Student: The target is a LysR family transcriptional regulator from Weissella, possibly one domain of it: MNLKDLTYFAALAEQKQFTAVSEQFGVTQPTISYALKRLEEEFESALIVRDTTKKSVVLTKTGQLVYELAVKIRREIAFTKEEVALQSIEKLRFGLPPIIGMYYFRDLLKKIGRVRTIALFGDG

The starting antibody Fv is: VH: EVKLVESGGGLVKPGGSLKLSCAASGFTSKNYWMSWVRQTADKRLEWVASIFNEVIKEYSGSVKGRFTISRDIARNILYLQMSSLRSEDTAMYYCARLRPGDFALDYWGQGTLVTVSA VL: DVVVTQTPLSLPVSLGDQASISCRSSQSLQLDEDEYILEWYLQKPGQSPKLLIYKASNRFSGVPDRFSGSGSGTDFTLKISRVEAEDLGVYYCFQRFYTPGTFGGGTKLEIK

Computed backbone of the complex, before any changes:
């Protein structure tokens, strides 16, 4: 199991069609099928059921759990990227005089609605 | 030791039915994809069907609708129920295990012969 | 269905010769930049097929290092650097990247 397999599976759960996922990632359909097979082996269970009537994919109970895992991982990656970006904003504050910067910078941040007031001024 | 032993082959008339078995030992087959592969007299190999768990099944176009792959996980046995048999189905039938992760056919049985003849 | 085509169909050799067998796929078998889902099997006389190579170039456990697989995309080669008597039989390539999985027609390696 790797992150790429989970990424493809999450997209399959959301798009419900192998063709749509292969187009989204610029890969072949068998690449998506192969990722699914590896995950089903890892979790020792079927993750999807194909609805031949609607020609779409429906998640099994295990598939739903694996999808929730994949979504949580995606959120954690996004959150971490945001935290790294905020560290860059904190580096910019070292160019302001401490006293004057506290009055003006705090007011500016409140106006733009991007306040982590305690974290920006209290974190060493 | 991984071991696969096929049985249930024989002579049958066109339109008939036959059920093949593959007894697996030396591993827990529940955790593996398992396949049937057949070899005709001209030595050509053809993939027939694969199964994972009791639910995920794949069939070649030549047998879809006529053959059913299944398994008894508790007894570690793989089955192939063949129906509406044709002369083209005459072959040596092998069961095989798929390697985890890459799905290569790493262990094969010795085969069971099915002859479909009038 | 993906067609895999082997050449030659028959390969007569003397013991100790190098042998080379070609497999060509009608579709790319590329999974990743360096991964290709193609296998090689040997069926010795009176035996069932046995796995030699998986993912185009990886030797299965117990396979001698005189066997090597190479290739990419649609074109693959199995080489035997020094043929031994135990290497005689029919060689098959197989793709399972696309469903249905499909075998090549076989290459019979035999003594001149």
């Amino acid at each position: 199991m790797n992150l790429k397999d989970l990424t493809y599976f999450a997209a399959l759960a959301e798009q419900k069609q192998f063709t749509a996922v292969s187009e989204q990632f610029g890969v072949t359909q068998p690449t998506i099928s192969y990722a699914l097979k590896r995950l089903e082996e890892e979790f020792e269970s079927a993750l999807i059921v194909r609805d031949t009537t609607k020609k779409s994919v429906v998640l099994t109970k295990t598939g739903q759990l694996v999808y929730e895992l994949a979504v949580k991982i995606r959120r954690e990656i996004a959150f971490t990227k945001e935290e790294v970006a905020l560290q860059s904003i904190e580096k910019l504050r070292f160019g302001l005089p401490p006293i004057i910067g506290m009055y003006y910078f705090r007011d500016l941040l409140k106006k733009i609605g991007r306040v982590r007031t305690i974290a920006l001024f209290g974190d060493g | 030791e991984v071991k696969l032993v096929e049985s249930g082959g024989g002579l049958v008339k066109p339109g008939g039915s036959l059920k093949l078995s593959c007894a697996a030992s030396g591993f827990t087959s529940k955790n593996y994809w398992m396949s049937w592969v057949r070899q005709t007299a001209d030595k050509r190999l053809e993939w027939v069907a694969s199964i994972f768990n009791e639910v995920i099944k794949e069939y070649s176009g030549s047998v879809k609708g006529r053959f059913t792959i299944s398994r008894d996980i508790a007894r570690n046995i793989l089955y192939l129920q063949m129906s509406s048999l044709r002369s083209e189905d005459t072959a040596m039938y092998y069961c095989a295990r798929l390697r985890p992760g890459d799905f290569a056919l790493d262990y094969w049985g010795q085969g069971t012969l099915v002859t479909v003849s009038a | 269905d993906v067609v895999v085509t082997q050449t030659p169909l028959s390969l007569p050799v003397s013991l100790g010769d190098q042998a080379s067998i070609s497999c060509r796929s009608s579709q790319s078998l590329q999974l990743d930049e360096d991964e290709y889902i193609l296998e090689w099997y040997l069926q010795k006389p009176g035996q069932s097929p046995k796995l030699l190579i998986y993912k185009a170039s990886n030797r299965f456990s117990g396979v001698p290092d005189r066997f090597s697989g190479s290739g990419s995309g649609t074109d693959f080669t199995l080489k035997i650097s020094r043929v031994e008597a135990e290497d005689l039989g029919v060689y098959y390539c197989f793709q399972r990247f696309y469903t249905p999985g499909t075998f090549g027609g076989g290459t019979k390696l035999e003594i001149k």

Where do they meet?

Tutor: Mainly along a helical stretch of the target bearing P30, T31, Y34, K37, R38, E40 and E41, plus K4 and a loop with E44 and A46. Antibody numbering runs sequentially along each chain. All structures and outcomes here are computed predictions, untested by experiment.

Student: The opening round changes light-chain I to V at position 37 and Y to D at position 98. They rest against target Y34 and P30, respectively. What happens?

Tutor: It ranks about the same, so the starting design remains the parent, our running best. Both contacts fade, while light-chain L31 reaches P30 and light-chain R96 gains a backbone hydrogen bond with Y34. Gains and losses may cancel.

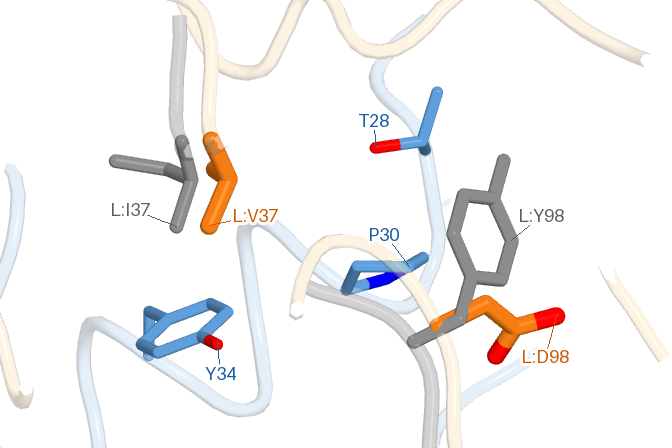
Light-chain I to V at 37 and Y to D at 98 near target T28, P30 and Y34, with old side chains gray, new ones orange and target residues blue. These views use one predicted model apiece and draw its polar contacts as dashes; the discussion ignores those that don't recur across predictions.

Student: What about heavy-chain N to K at position 31 and D to T at position 102? N31 grazes target E41 and E44, and D102 has a backbone hydrogen bond with Y34.

Tutor: The pair ranks better and becomes the parent. K31 lies against E44, and T102 keeps the bond. Added positive charge probably suits the target's glutamates, though neither mutation can take sole credit.

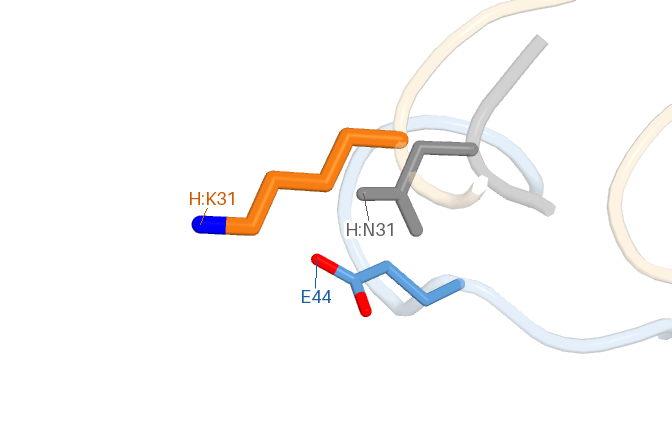
Heavy-chain N to K at 31, beside target E44.

Student: And heavy-chain K to Y at position 31, where the lysine meets target E44?

Tutor: That ranks far worse, with no reliable pose. A bulky ring probably fits this acidic edge less well than a flexible cation.

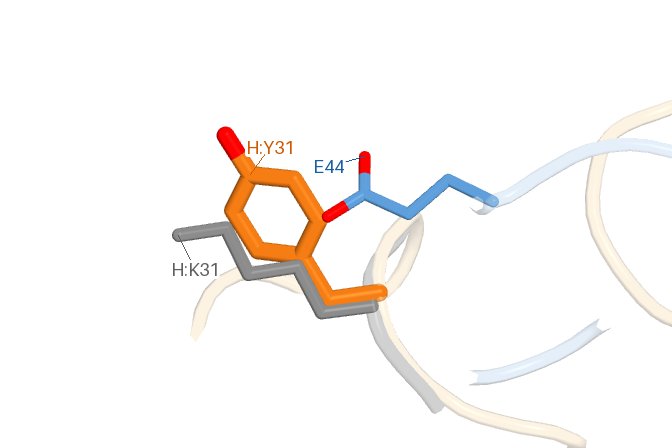
Heavy-chain K to Y at 31, overlaid on the parent's pose near target E44.

Student: Take heavy-chain K to Y at position 30 and light-chain F to R at position 97. K30 brushes target E44, while F97 covers P30, T31 and Y34.

Tutor: They are predicted to impair binding severely, leaving the pose uncertain. Arginine may be a poor cover for that uncharged patch, but either mutation could be responsible.

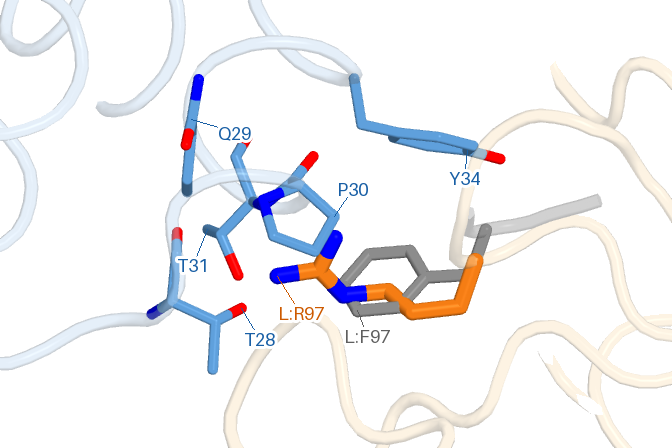
Light-chain F to R at 97, overlaid on the parent's pose near target P30, T31 and Y34.

Student: What about heavy-chain T to Y at position 102 and light-chain L to Y at position 31? T102 has the backbone bond with target Y34, and L31 touches T31 and Y34.

Tutor: This ranks worse. Light-chain Y31 keeps those contacts and hydrogen-bonds to target D5, but heavy-chain Y102 only skims Y34. The lost bond may outweigh the new one.

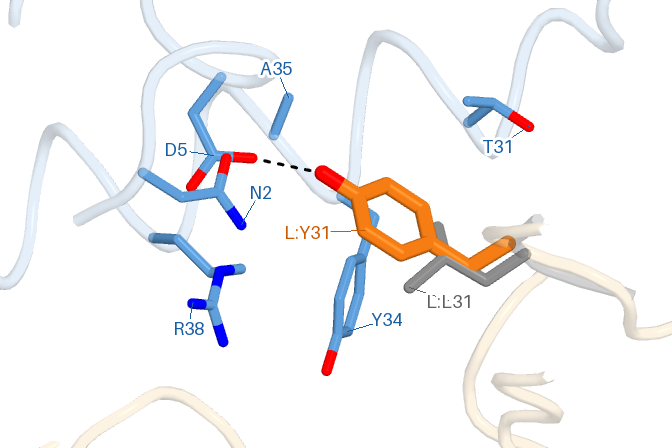
Light-chain L to Y at 31, near target D5, T31 and Y34.

Student: Suppose the heavy chain takes R to T at position 99, which grazes target E41, and T to I at position 102, which bonds with Y34?

Tutor: Affinity is expected to drop sharply, and no dependable pose emerges. Losing a positive charge near E41, or a polar side chain at 102, might explain it.

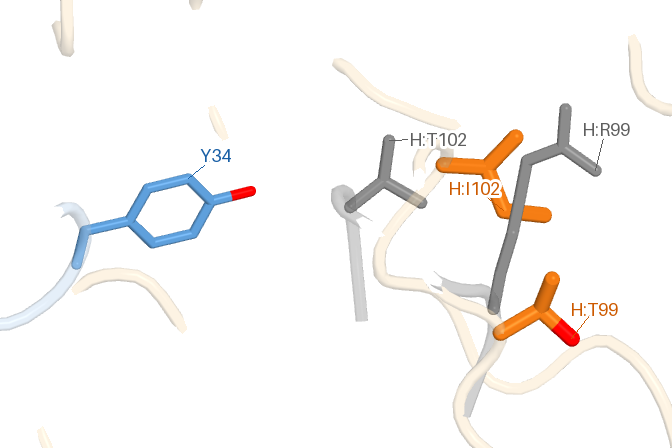
Heavy-chain R to T at 99 and T to I at 102, overlaid on the parent's pose near target Y34.

Student: How about heavy-chain F to R at position 52 with light-chain R to M at position 96? F52 lies across target E40, E41 and E44, whereas R96 has no lasting contact.

Tutor: The design ranks far worse and cannot be placed confidently. Arginine complements glutamates in charge, but the ring's shape may matter more. The light-chain mutation clouds that inference.

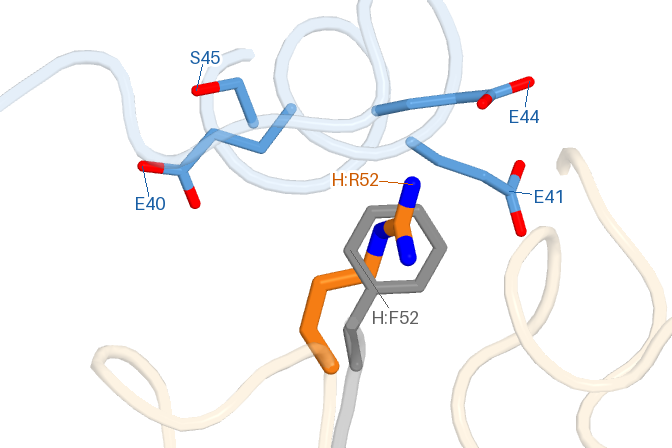
Heavy-chain F to R at 52, overlaid on the parent's pose near target E40, E41 and E44.

Student: Consider heavy-chain G to F at position 101 and light-chain L to Q at position 31. G101 makes backbone bonds with target Y34 and E41, and L31 sits against T31 and Y34.

Tutor: They are expected to hurt badly, and the pose is unreliable. A ring may crowd the close approach glycine allows, while glutamine gives up a hydrophobic contact.

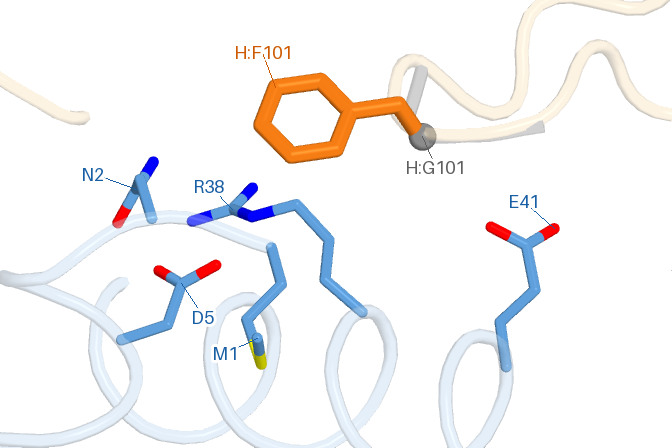
Heavy-chain G to F at 101, with target R38 and E41.

Student: And light-chain Y to P at position 98, where tyrosine leans on target P30?

Tutor: It ranks far worse, without a trustworthy pose. Since aspartate was tolerated in an earlier pair, proline's backbone constraint is a likelier cause than the missing ring.

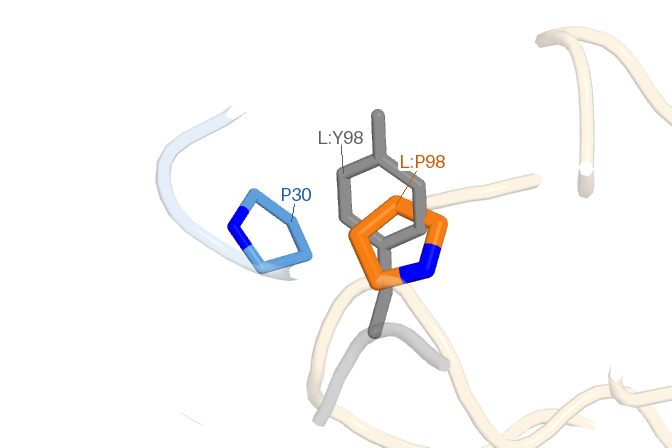
Light-chain Y to P at 98, with target P30.

Student: What about heavy-chain T to P at position 28 and P to R at position 100? T28 has no stable target contact, and P100 just reaches E41.

Tutor: These are predicted to improve binding, and both carry forward. R100 settles against E41, although heavy-chain G101 loses its Y34 bond. A cation beside glutamate is a plausible reason, but P28, still out of contact, could contribute through loop shape.

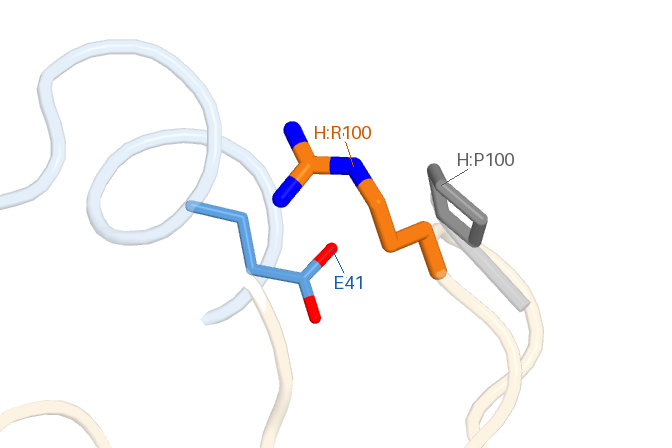
Heavy-chain P to R at 100, beside target E41.

Student: Now take heavy-chain G to S at position 101 and light-chain Y to K at position 98. G101 bonds through backbone with target E41, and Y98 touches P30.

Tutor: The pair ranks far worse, with no clear pose. Serine may restrict a backbone shape that glycine permits, though lysine could share the blame.

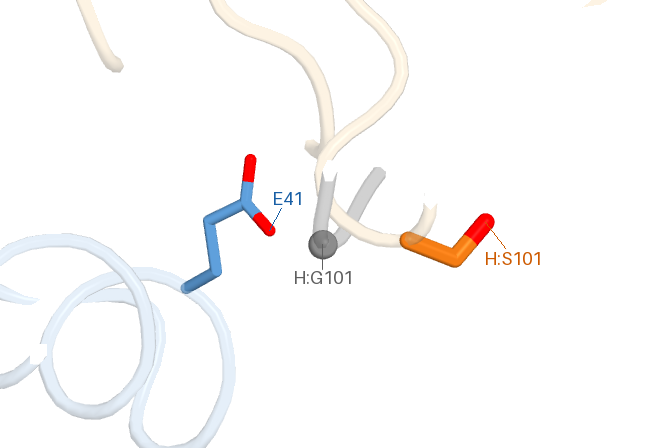
Heavy-chain G to S at 101, overlaid on the parent's pose near target E41.

Student: How do heavy-chain F to I at position 103 and light-chain L to K at position 31 fare? F103 spans target Y34, K37, R38 and E41, and L31 meets T31 and Y34.

Tutor: They are expected to reduce affinity greatly, and the placement becomes uncertain. Both alter the hydrophobic cover around Y34, which is the likely cost.

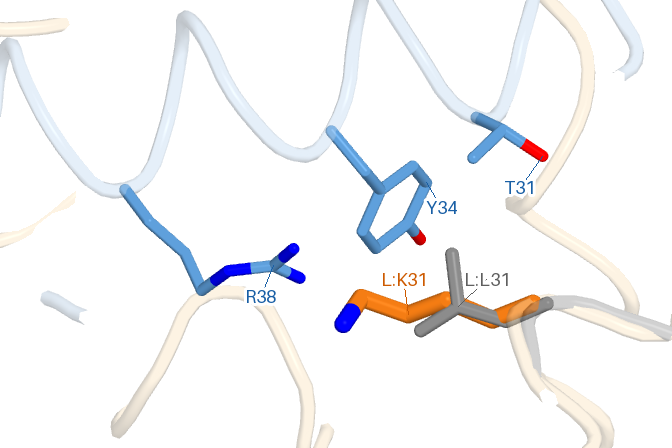
Light-chain L to K at 31, overlaid on the parent's pose near target T31, Y34 and R38.

Student: And heavy-chain E to D at position 58 with light-chain L to W at position 31? E58 forms a salt bridge with target K37, and L31 again touches T31 and Y34.

Tutor: Here the design ranks far worse and lacks a convincing pose. Aspartate may be too short to reach K37, or tryptophan too large for leucine's place.

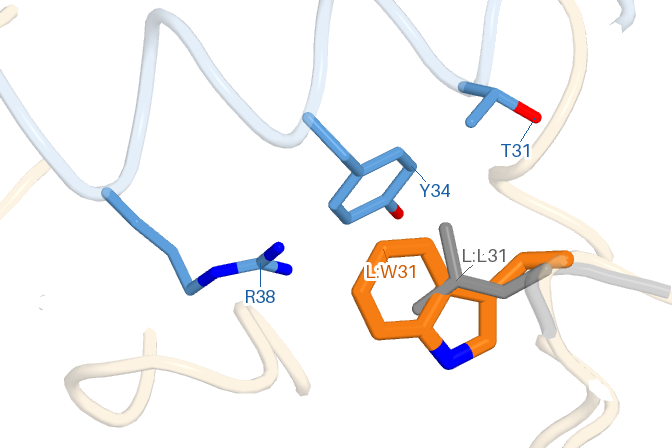
Light-chain L to W at 31, with target T31, Y34 and R38.

Student: What about heavy-chain L to E at position 98? The leucine makes no consistent target contact.

Tutor: It is expected to enhance affinity, giving a new parent. E98 takes over the salt bridge with target K37 from heavy-chain E58. Heavy-chain R100, G101 and T102 gain backbone-mediated bonds with E41, Y34 and K37, respectively. Anchoring this loop apparently outweighs placing E98 near the like-charged E41.

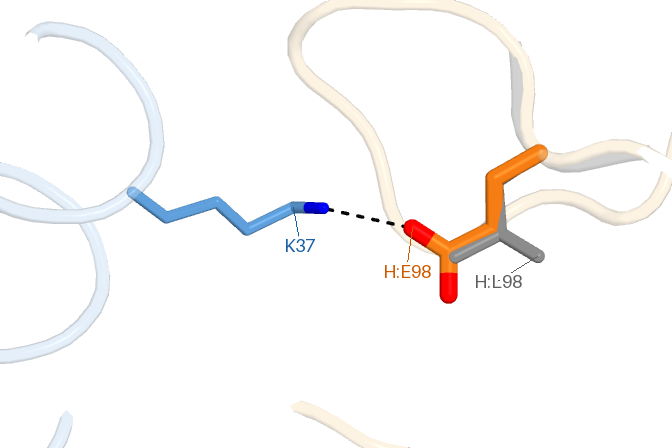
Heavy-chain L to E at 98, beside target K37.

Student: Consider heavy-chain W to R at position 33 and N to S at position 53. W33 rests on target E41, and N53 brushes E44, S45 and A46.

Tutor: They rank far worse. R33 forms salt bridges with E40 and E41, but S53 loses contact. Target K37 also returns to heavy-chain E58, losing its bonds with E98 and T102. The new bridges probably cannot repay that disruption.

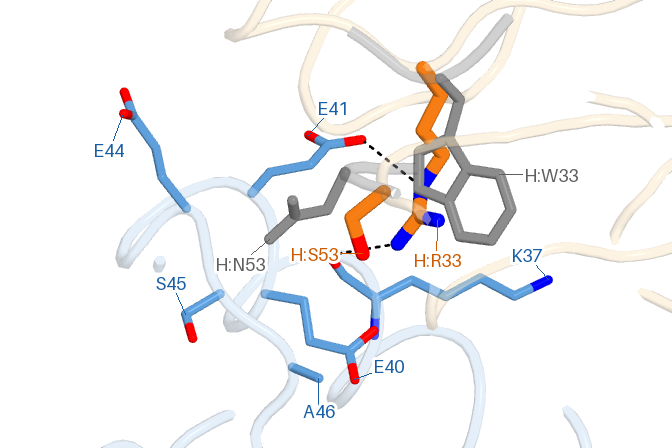
Heavy-chain W to R at 33 and N to S at 53, near target K37, E40, E41 and E44.

Student: And heavy-chain F to V at position 52, over target E40, E41 and E44?

Tutor: That is predicted to impair binding heavily, with no settled pose. Valine probably cannot span those side chains. Together with the arginine result, this suggests the broad ring matters.

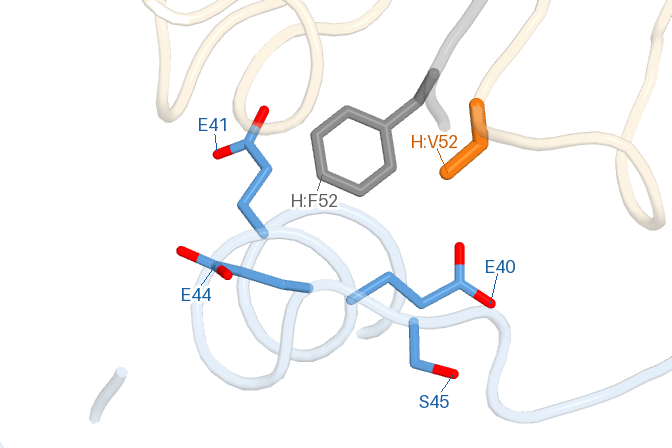
Heavy-chain F to V at 52, overlaid on the parent's pose near target E40, E41 and E44.

Student: What do heavy-chain G to S at position 101 and light-chain Y to K at position 98 do on this parent? G101 now bonds with both target Y34 and E41, and Y98 still touches P30.

Tutor: They rank worse, though a pose survives. K98 keeps the P30 contact, but S101 retains only the E41 bond, and heavy-chain W33 and F52 shed contacts. Heavy-chain T102 and F103 gain some, apparently too little to compensate.

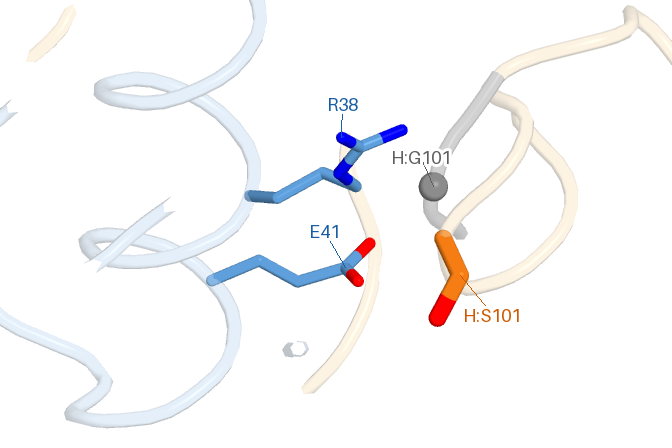
Heavy-chain G to S at 101, near target R38 and E41.

Student: Which design comes out best?

Tutor: The one with heavy-chain T to P at 28, N to K at 31, L to E at 98, P to R at 100 and D to T at 102. It ranks far better than the start, with a confidently predicted interface: VH: EVKLVESGGGLVKPGGSLKLSCAASGFPSKKYWMSWVRQTADKRLEWVASIFNEVIKEYSGSVKGRFTISRDIARNILYLQMSSLRSEDTAMYYCARERRGTFALDYWGQGTLVTVSA VL: DVVVTQTPLSLPVSLGDQASISCRSSQSLQLDEDEYILEWYLQKPGQSPKLLIYKASNRFSGVPDRFSGSGSGTDFTLKISRVEAEDLGVYYCFQRFYTPGTFGGGTKLEIK

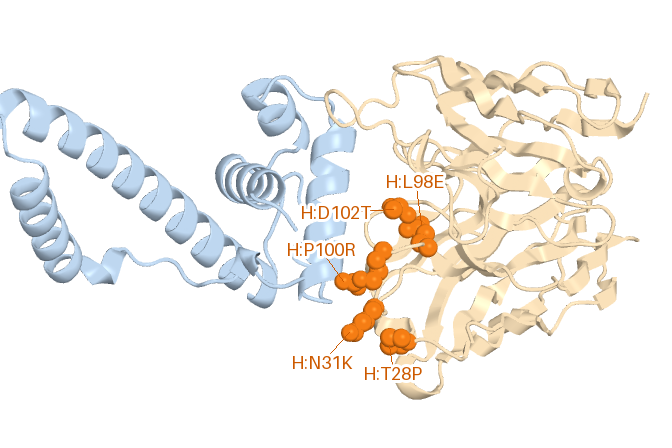
The final complex, with the target pale blue, the binder pale orange and mutated side chains as orange spheres.

Student: So what does this target want?

Tutor: The predictions favor an acid at heavy-chain 98 for target K37, and a ring at heavy-chain 52 across E40, E41 and E44. They also favor cations at heavy-chain 31 and 100, facing E44 and E41. On evidence from paired mutations, they support keeping heavy-chain W33, the compact G101 and T102 for backbone bonding, and hydrophobic cover of the P30, T31 and Y34 patch by heavy-chain F103 and light-chain L31 and F97. They disfavor tyrosine at heavy-chain 31, proline at light-chain 98, and trading interface rings for charges, even complementary ones.